# Reading an antibody interface with a DUF2795 protein

The target is a DUF2795 domain-containing protein from Cupriavidus: MTQKQTDQGKSGSSGKGAAQGGKGGEGGREEPSPIDVQKSLKGIDFPATKDDILSRARDGGASEEVMAELEQLPERDYDSPAEISRELGKLH

The starting binder is an antibody Fv: VH: EVQLVQSGAEVKKPGASVKVSCKASGYTVTDYSTHWVRQAPGQGLEWIGYIYPFYEIITYRRKFQGRVTMTADTSTSTVYMELSSLRSEDTAVYYCARGNDETKSFDYWGQGTLVTVSS VL: DVQVTQSPSSLSASVGDRVTITCRSSQSLLGSSGNNRLSWYLHKPGKAPQLLIYEASNLESGVPDRFSGSGSGTDFTLTISSLQPEDFATYYCQQAVNAVVTFGQGTKVEIK

In silico complex, binder last:
């Protein structure tokens, strides 16, 4: 773990997908946007373990900031992108 | 207003393919999963599979694996389902439906497309 | 695949009757967040299906409150408290506890 993403729960990625228009690409020091996290998970299969999520994100080219955020997920099975977003929202 | 409008009825011979379109309006089609469900005459609803364009997720029910292909064209807000090697038992009304990933429910449905497979 | 089975397969009822339909799952429909992955739909010939209840007990917006859902895990119930003429239809439960969706076989509610 090298960095942590501070995802402030922007946009309703739950059930709405990534086109909700998060605040990605902020100036200054980066926090990965919710959309950057979601993009890193393209091609993921559900149900997914935390290890599955981390593996998919790496293969999807996730930044160190995105990886750091995902590393904070609870160890459990996830049944949808919405559940991942919900758990990430709790970290902030 | 959310709306799903499907292509018109089709008549096909056994062994052919059919491609049904589902045009979405009132929402961004990549933000949601789109499911395909069919109903053969006298039968209940049968789920075929779904596509979730943003995540590039595609899942087919096993009995359709190898015969079904789902695609999305985001520039036209349209999802497609193609079913190949048609048989008479594929005669059905085919529906597209928007999936809510939070609740796992199908909140909006297309009007249905009758596909008839006959000799 | 997770199987869901409805009971009864059909019933006859009069306007004003209380109608109860059950849906039983071969395994728990509680998702990993604790929400039941069970929905109920109304379907009339020539029309698209209509969502009535999601997550076992939540009424979809615009659906009359005479419809209610209950149950958890493997046993679920749809109740129509006072059947109306527009409620004669076939009802389906649908599970999505994993990536593969299944519907119950349907319950046809007919006028007596």
């Amino acid at each position: 773990m090298t960095q942590k993403q501070t995802d402030q729960g922007k946009s309703g990625s739950s059930g709405k997908g990534a086109a909700q228009g998060g605040k990605g690409g902020e100036g200054g020091r980066e926090e990965p946007s919710p959309i950057d996290v979601q993009k890193s998970l393209k091609g993921i299969d559900f149900p997914a373990t935390k290890d599955d999520i981390l593996s998919r994100a790496r293969d999807g080219g996730a930044s160190e900031e995105v990886m750091a955020e995902l590393e904070q997920l609870p160890e459990r099975d996830y049944d949808s992108p919405a559940e991942i977003s919900r758990e990430l929202g709790k970290l902030h | 207003e959310v709306q799903l409008v499907q292509s018109g009825a089709e008549v096909k011979k056994p062994g052919a393919s059919v491609k049904v379109s589902c045009k979405a309006s009132g929402y961004t089609v990549t933000d949601y999963s789109t499911h395909w469900v069919r109903q053969a005459p006298g039968q209940g609803l049968e789920w075929i599979g779904y596509i979730y364009p943003f995540y590039e997720i595609i899942t087919y029910r096993r009995k359709f694996q190898g015969r079904v292909t789902m695609t999305a064209d985001t520039s036209t807000s349209t999802v497609y389902m193609e079913l190949s090697s048609l048989r008479s038992e594929d005669t059905a009304v085919y529906y597209c439906a928007r999936g809510n990933d939070e609740t796992k429910s199908f909140d909006y449905w297309g009007q249905g497309t009758l596909v008839t497979v006959s000799s | 695949d997770v199987q869901v089975t409805q009971s009864p397969s059909s019933l006859s009822a009069s306007v004003g009757d209380r109608v109860t339909i059950t849906c039983r799952s071969s395994q728990s429909l509680l998702g990993s967040s604790g929400n039941n992955r069970l929905s109920w739909y109304l379907h009339k010939p020539g029309k698209a299906p209509q969502l009535l209840i999601y997550e076992a007990s939540n009424l979809e917006s615009g659906v009359p409150d005479r419809f209610s859902g209950s149950g958890s895990g493997t046993d679920f119930t749809l109740t129509i408290s006072s059947l109306q003429p527009e409620d004669f239809a076939t009802y389906y439960c649908q599970q999505a506890v994993n990536a593969v969706v299944t519907f119950g076989q349907g319950t046809k509610v007919e006028i007596k």

Binder residues carry H: for the heavy chain or L: for the light chain, and target residues have no prefix. Numbering is sequential along each chain.

The site includes helical residues Q38, K39, L41, P81, A82, E83 and R86, with loop residues K42 to I44, F46, P47, R76, D79 and S80. At the start, CDR-H2 lies against the stretch from Q38 to F46, while CDR-H3 and CDR-L1 meet the stretch from D77 to R86.

All structures and outcomes here are computed predictions, unverified by measurement. Each variant is built from, and compared with, the best design so far, called the incumbent.

## CDR-L1, CDR-H3 and their neighbours

What happens when L:S32P puts a proline into CDR-L1?

Prediction: a gain in modelled affinity, and this variant becomes the incumbent. The serine hydrogen-bonds to E83 and the backbone of D77. In a shifted pose, the proline rests against D79 and E83 and its backbone bonds to R76, while L:S33 adds a hydrogen bond to R86. Proline restricts the backbone and may hold the loop in a suitable shape.

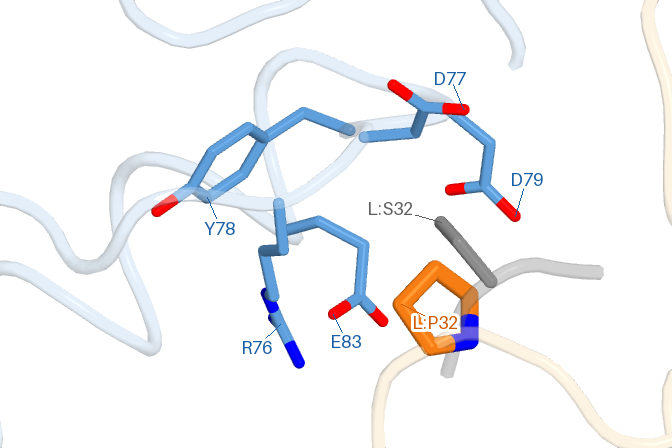
L:S32P is shown with R76, D77, D79 and E83, with the old side chain gray, the new one orange and target residues blue. Only one of the repeated predictions is pictured each time, with dashes for its possible hydrogen bonds; the text counts only contacts that most of the models share.

How does H:D101E fare together with L:P32A?

Prediction: computed affinity falls sharply. In the incumbent, H:D101 touches A82 and hydrogen-bonds to its backbone, and L:P32 meets R76, D79 and E83. The variant cannot be placed reliably on the target. Glutamate may be too long for that backbone bond, or alanine may loosen the light-chain loop.

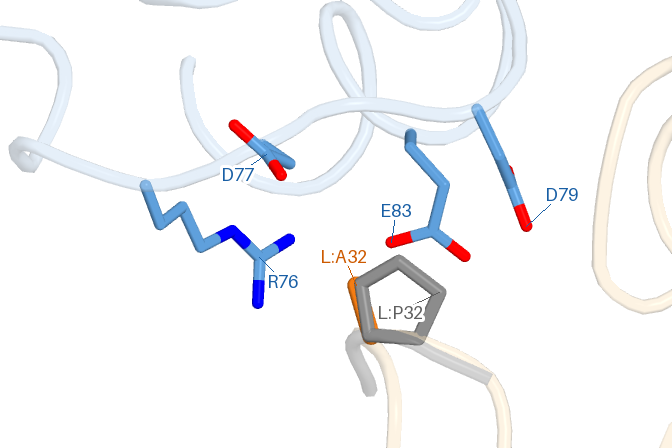
L:P32A is overlaid on the incumbent's pose near R76, D79 and E83.

What about H:D101N, paired with L:A96I?

Prediction: a large predicted loss, with no dependable binding geometry. Asparagine keeps the size of the aspartate at A82 but removes its charge. L:A96 has no stable target contact, though a bulkier isoleucine could crowd the antibody's own loops. Either replacement could be responsible.

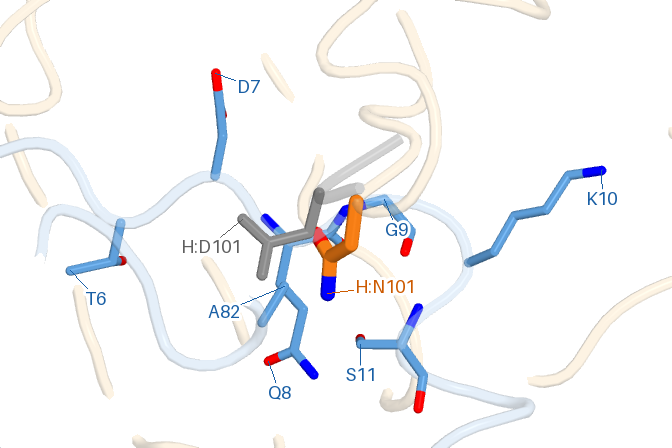
H:D101N is overlaid on the incumbent's pose near A82 and T6 to S11.

What follows from combining H:I57A with H:N100D?

Prediction: expected affinity drops steeply, and the pose becomes uncertain. H:I57 lies against F46, whereas H:N100 makes no lasting contact. Alanine would offer the aromatic ring much less hydrophobic surface, but the added charge could also matter.

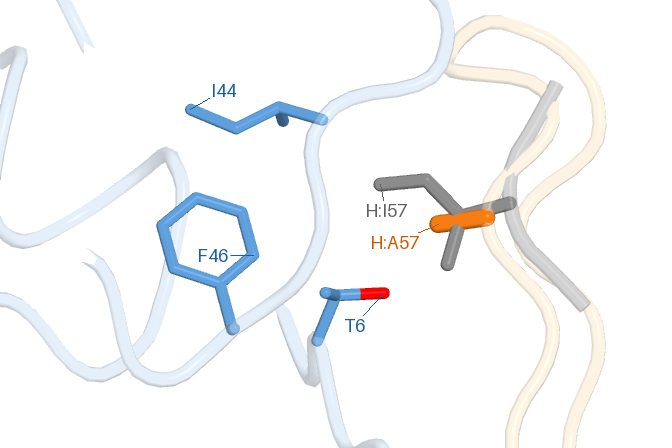
H:I57A is overlaid on the incumbent's pose beside I44 and F46.

Where do H:D101F and L:P32N take the design?

Prediction: a large loss of modelled affinity, without a trustworthy pose. A phenylalanine side chain cannot hydrogen-bond to the A82 backbone, and asparagine lacks the ring that proline sets against D79 and E83. Three different replacements of H:D101 have now fared badly, although each comes with a second change.

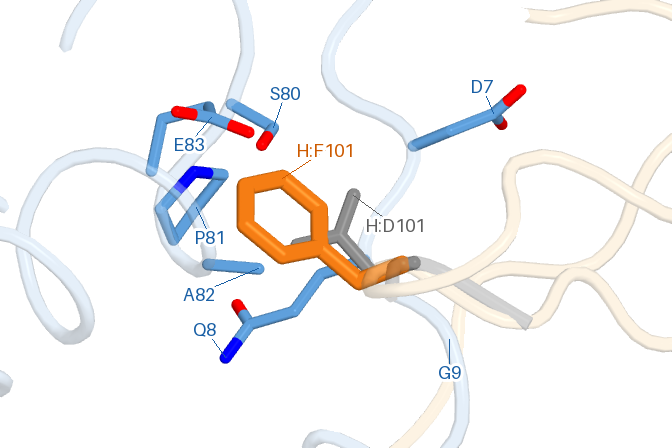
H:D101F is overlaid on the incumbent's pose near S80 to E83.

## The first and second CDRs

What is the effect of H:E56Y with L:S33N?

Prediction: computed affinity falls a long way, and the model cannot settle on a complex. In the incumbent, H:E56 forms a salt bridge with K42, and L:S33 hydrogen-bonds to E83 and R86. Tyrosine gives up the charge pairing, and asparagine may not fit the serine's bonding geometry.

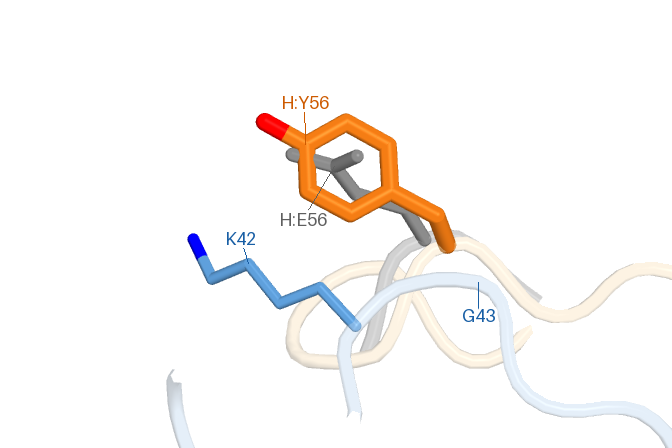
H:E56Y is overlaid on the incumbent's pose beside K42 and G43.

How does the complex respond to H:Y32E in CDR-H1?

Prediction: modelled affinity falls. Neither the incumbent's tyrosine nor the new glutamate holds a consistent target contact. The pose moves, however, and L:S33 loses its hydrogen bond to R86. The effect seems indirect, perhaps because the tyrosine supports neighbouring loops.

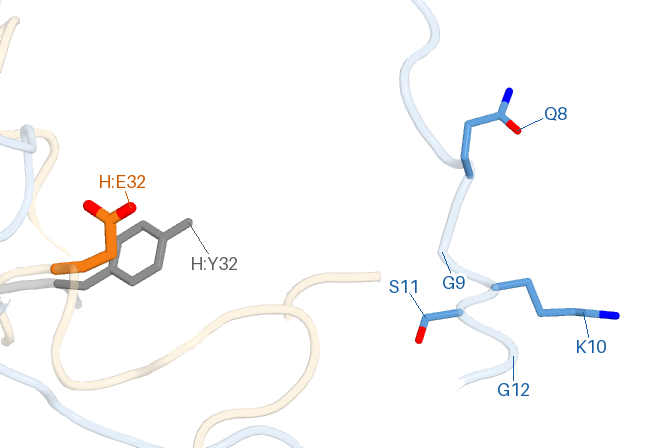
H:Y32E is shown with target residues Q8 to G12.

What do L:S33D and L:V100T do together?

Prediction: a predicted gain, and both replacements pass into the incumbent. L:D33 trades the serine's hydrogen bonds to E83 and R86 for a salt bridge with R86. Neither L:V100 nor L:T100 steadily touches the target.

As the pose adjusts, H:K104 leaves the D79 backbone for a hydrogen bond to S80 and a salt bridge with E83, and L:P32 moves from D79 and E83 onto R76. Pairing aspartate with arginine is the likeliest source of the gain, but its effect is not isolated.

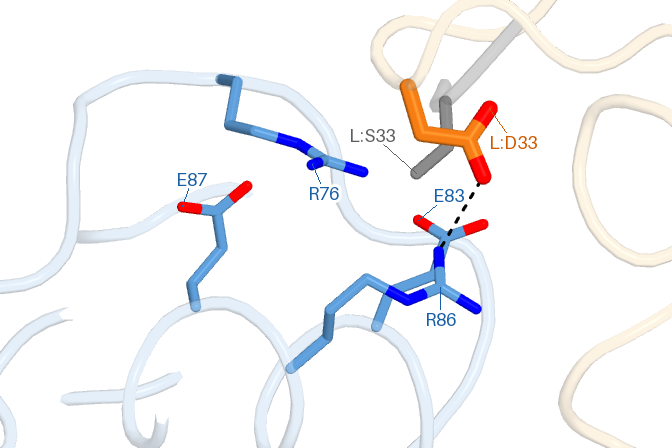
L:S33D is shown with R76, E83, R86 and E87.

## The loops around D79

What does L:N98I do in CDR-L3?

Prediction: a steep fall in expected affinity, with no reliable placement on the target. L:N98 hydrogen-bonds to D79 through its backbone, which isoleucine could in principle also do. The branched, nonpolar side chain may disfavor the loop shape that presents this bond.

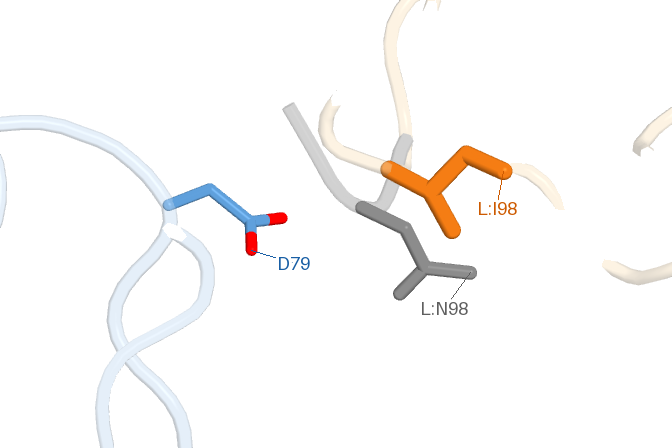
L:N98I is overlaid on the incumbent's pose beside D79.

And what of L:A99Y, one position along?

Prediction: a large predicted loss. Alanine fits against F46 and P47, while tyrosine contacts F46 and D79 in an altered pose. H:K104 and L:R37 gain salt bridges to D79, but the backbone bond from L:N98 disappears. The larger ring may displace the loop at a cost that the new contacts do not repay.

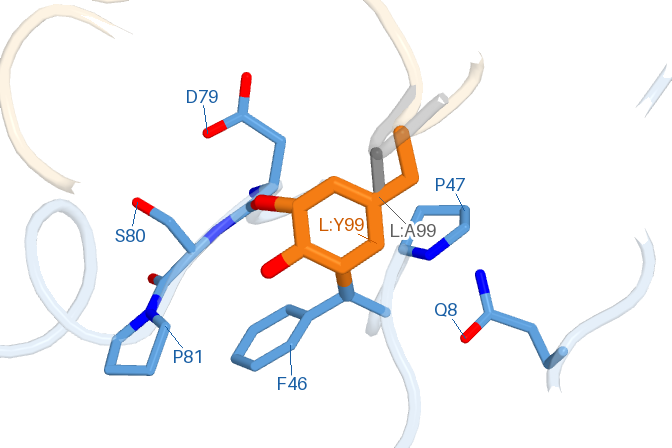
L:A99Y is shown in the variant's pose with F46, P47 and D79.

How does the pair H:T59S and H:K104Y compare?

Prediction: computed affinity rises, giving a new incumbent with both replacements. H:T59 only grazes K4, and the serine has no persistent contact. H:Y104 gives up the lysine's salt bridge with E83, but hydrogen-bonds to both S80 and E83 and lies against D79, S80 and E83.

The pose shifts, with L:R37 gaining a salt bridge to D79 and H:E102 losing one to R86. Tyrosine's broad ring and polar tip plausibly explain the gain, although H:T59S may contribute.

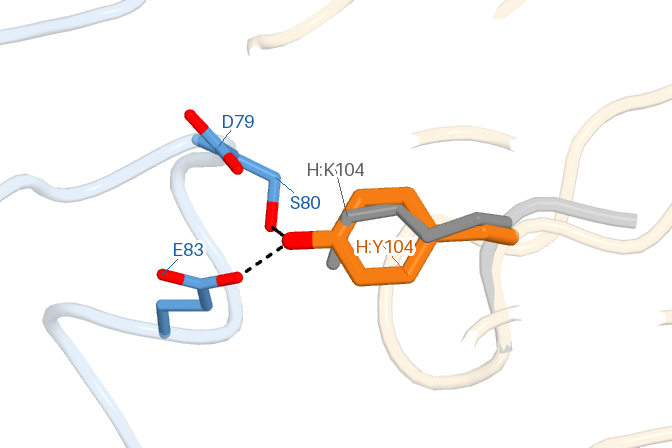
H:K104Y is shown with D79, S80 and E83.

What happens when L:R37L exchanges a charged side chain for a hydrophobic one?

Prediction: modelled affinity falls sharply. The arginine sits near the like-charged R76, but forms salt bridges with both D79 and E83. Leucine keeps no steady contact, and the heavy chain also loses the H:Y55 contact with L41 and the H:D101 bond to A82. Bridging the two acids appears to outweigh any repulsion from R76.

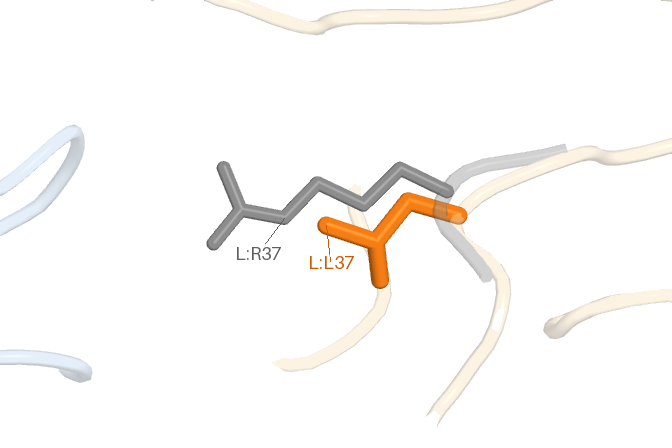
L:R37L is shown with no target residue close enough to draw.

What does H:N100D do on its own?

Prediction: a loss in expected affinity. Neither side chain engages the target consistently, yet the pose changes. H:E102 recovers its salt bridge with R86, while H:Y55 loses its packing against L41 and H:Y104 its packing against E83. A third consecutive acid may disturb CDR-H3. This result also cautions against blaming H:I57A alone for the earlier paired loss.

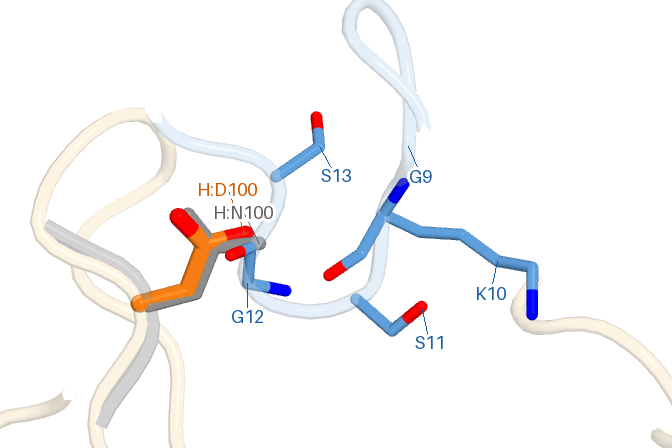
H:N100D is shown in the variant's pose with G9 to S13.

How does L:V97N in CDR-L3 fare?

Prediction: computed affinity is about unchanged, so the incumbent stays. Valine and asparagine both merely brush D79. The pose shifts, but neither side chain seems to contribute much to the interface.

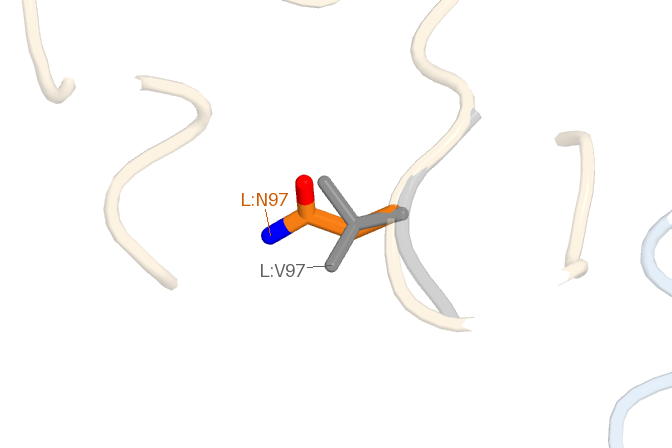
L:V97N is shown with no target residue in drawing range.

## The flanks of the site

What comes of H:F54N together with L:R37N?

Prediction: a large predicted loss, and the complex is no longer well defined. H:F54 lies against Q38 and K42, while L:R37 pairs with D79 and E83. Asparagine supplies neither the aromatic surface nor the positive charge. Since L:R37L alone is very costly, the share due to H:F54N is unclear.

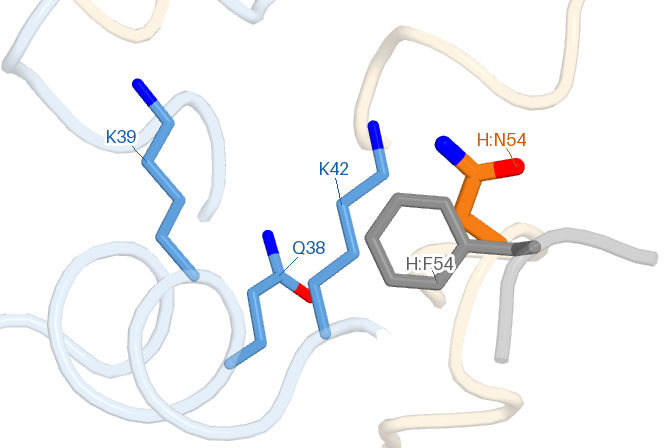
H:F54N is shown with Q38, K39 and K42.

What if L:D33K reverses a charge in CDR-L1?

Prediction: expected affinity drops heavily, and no convincing pose emerges. The aspartate forms a salt bridge with R86, whereas lysine would bring a like charge to it. This supports the inference that a negative charge suits the position.

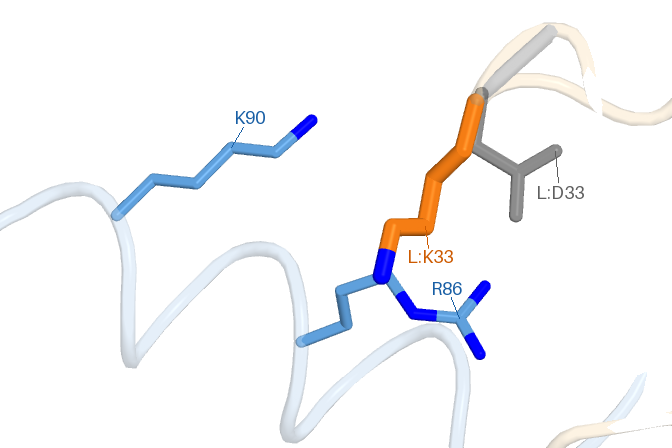
L:D33K is overlaid on the incumbent's pose near R86 and K90.

What does H:G26Y do in CDR-H1?

Prediction: modelled affinity holds about level, and the replacement is not kept. The pose moves, but neither glycine nor tyrosine maintains contact with the target. The added ring probably lies outside the binding surface.

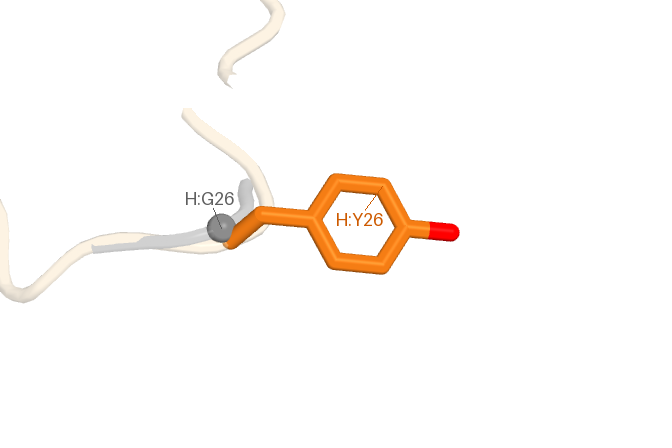
H:G26Y is shown with no target residue near enough to include.

## The interface as a whole

The best design carries H:T59S, H:K104Y, L:S32P, L:S33D and L:V100T. Its predicted affinity is far above that of the start, and its interface is modelled with confidence.

Its sequence is: VH: EVQLVQSGAEVKKPGASVKVSCKASGYTVTDYSTHWVRQAPGQGLEWIGYIYPFYEIISYRRKFQGRVTMTADTSTSTVYMELSSLRSEDTAVYYCARGNDETYSFDYWGQGTLVTVSS VL: DVQVTQSPSSLSASVGDRVTITCRSSQSLLGPDGNNRLSWYLHKPGKAPQLLIYEASNLESGVPDRFSGSGSGTDFTLTISSLQPEDFATYYCQQAVNATVTFGQGTKVEIK

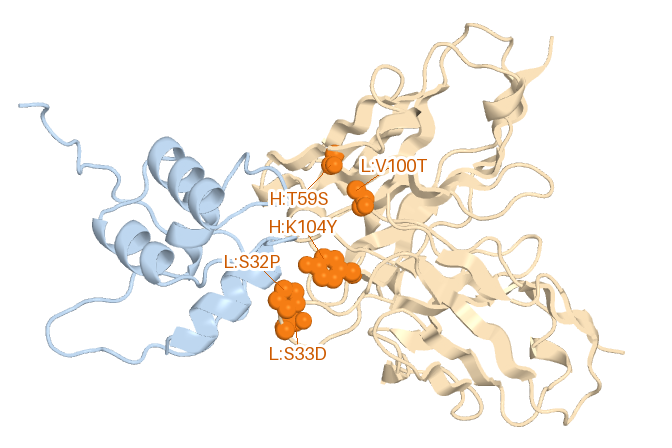
The whole complex is shown with the target pale blue, the binder pale orange and the side chains that differ from the start as orange spheres.

What does this target want from a binder? The predictions favor matched charges in CDR-L1: arginine at L:37 for D79 and E83, and aspartate at L:33 for R86, with a rigid proline at L:32 beside R76. In CDR-H3 they favor tyrosine at H:104 across D79, S80 and E83, and a short acid at H:101 for the A82 backbone, though both preferences rest on paired replacements.

In CDR-L3, they favor keeping L:N98, whose backbone bonds to D79, and a small residue at L:99 against F46. CDR-H2 supplies aromatic and hydrophobic surface, with H:F54 on Q38 and K42, H:Y55 on Q38, L41 and P81, and H:I57 on I44 and F46, while H:E56 sits against K42. None of these CDR-H2 residues is tested alone.

The predictions argue against removing the positive charge at L:37, placing one at L:33, or introducing isoleucine at L:98 or a large ring at L:99. They also disfavor new acids at H:32 and H:100, where a replacement can lower predicted affinity without any steady contact with the target.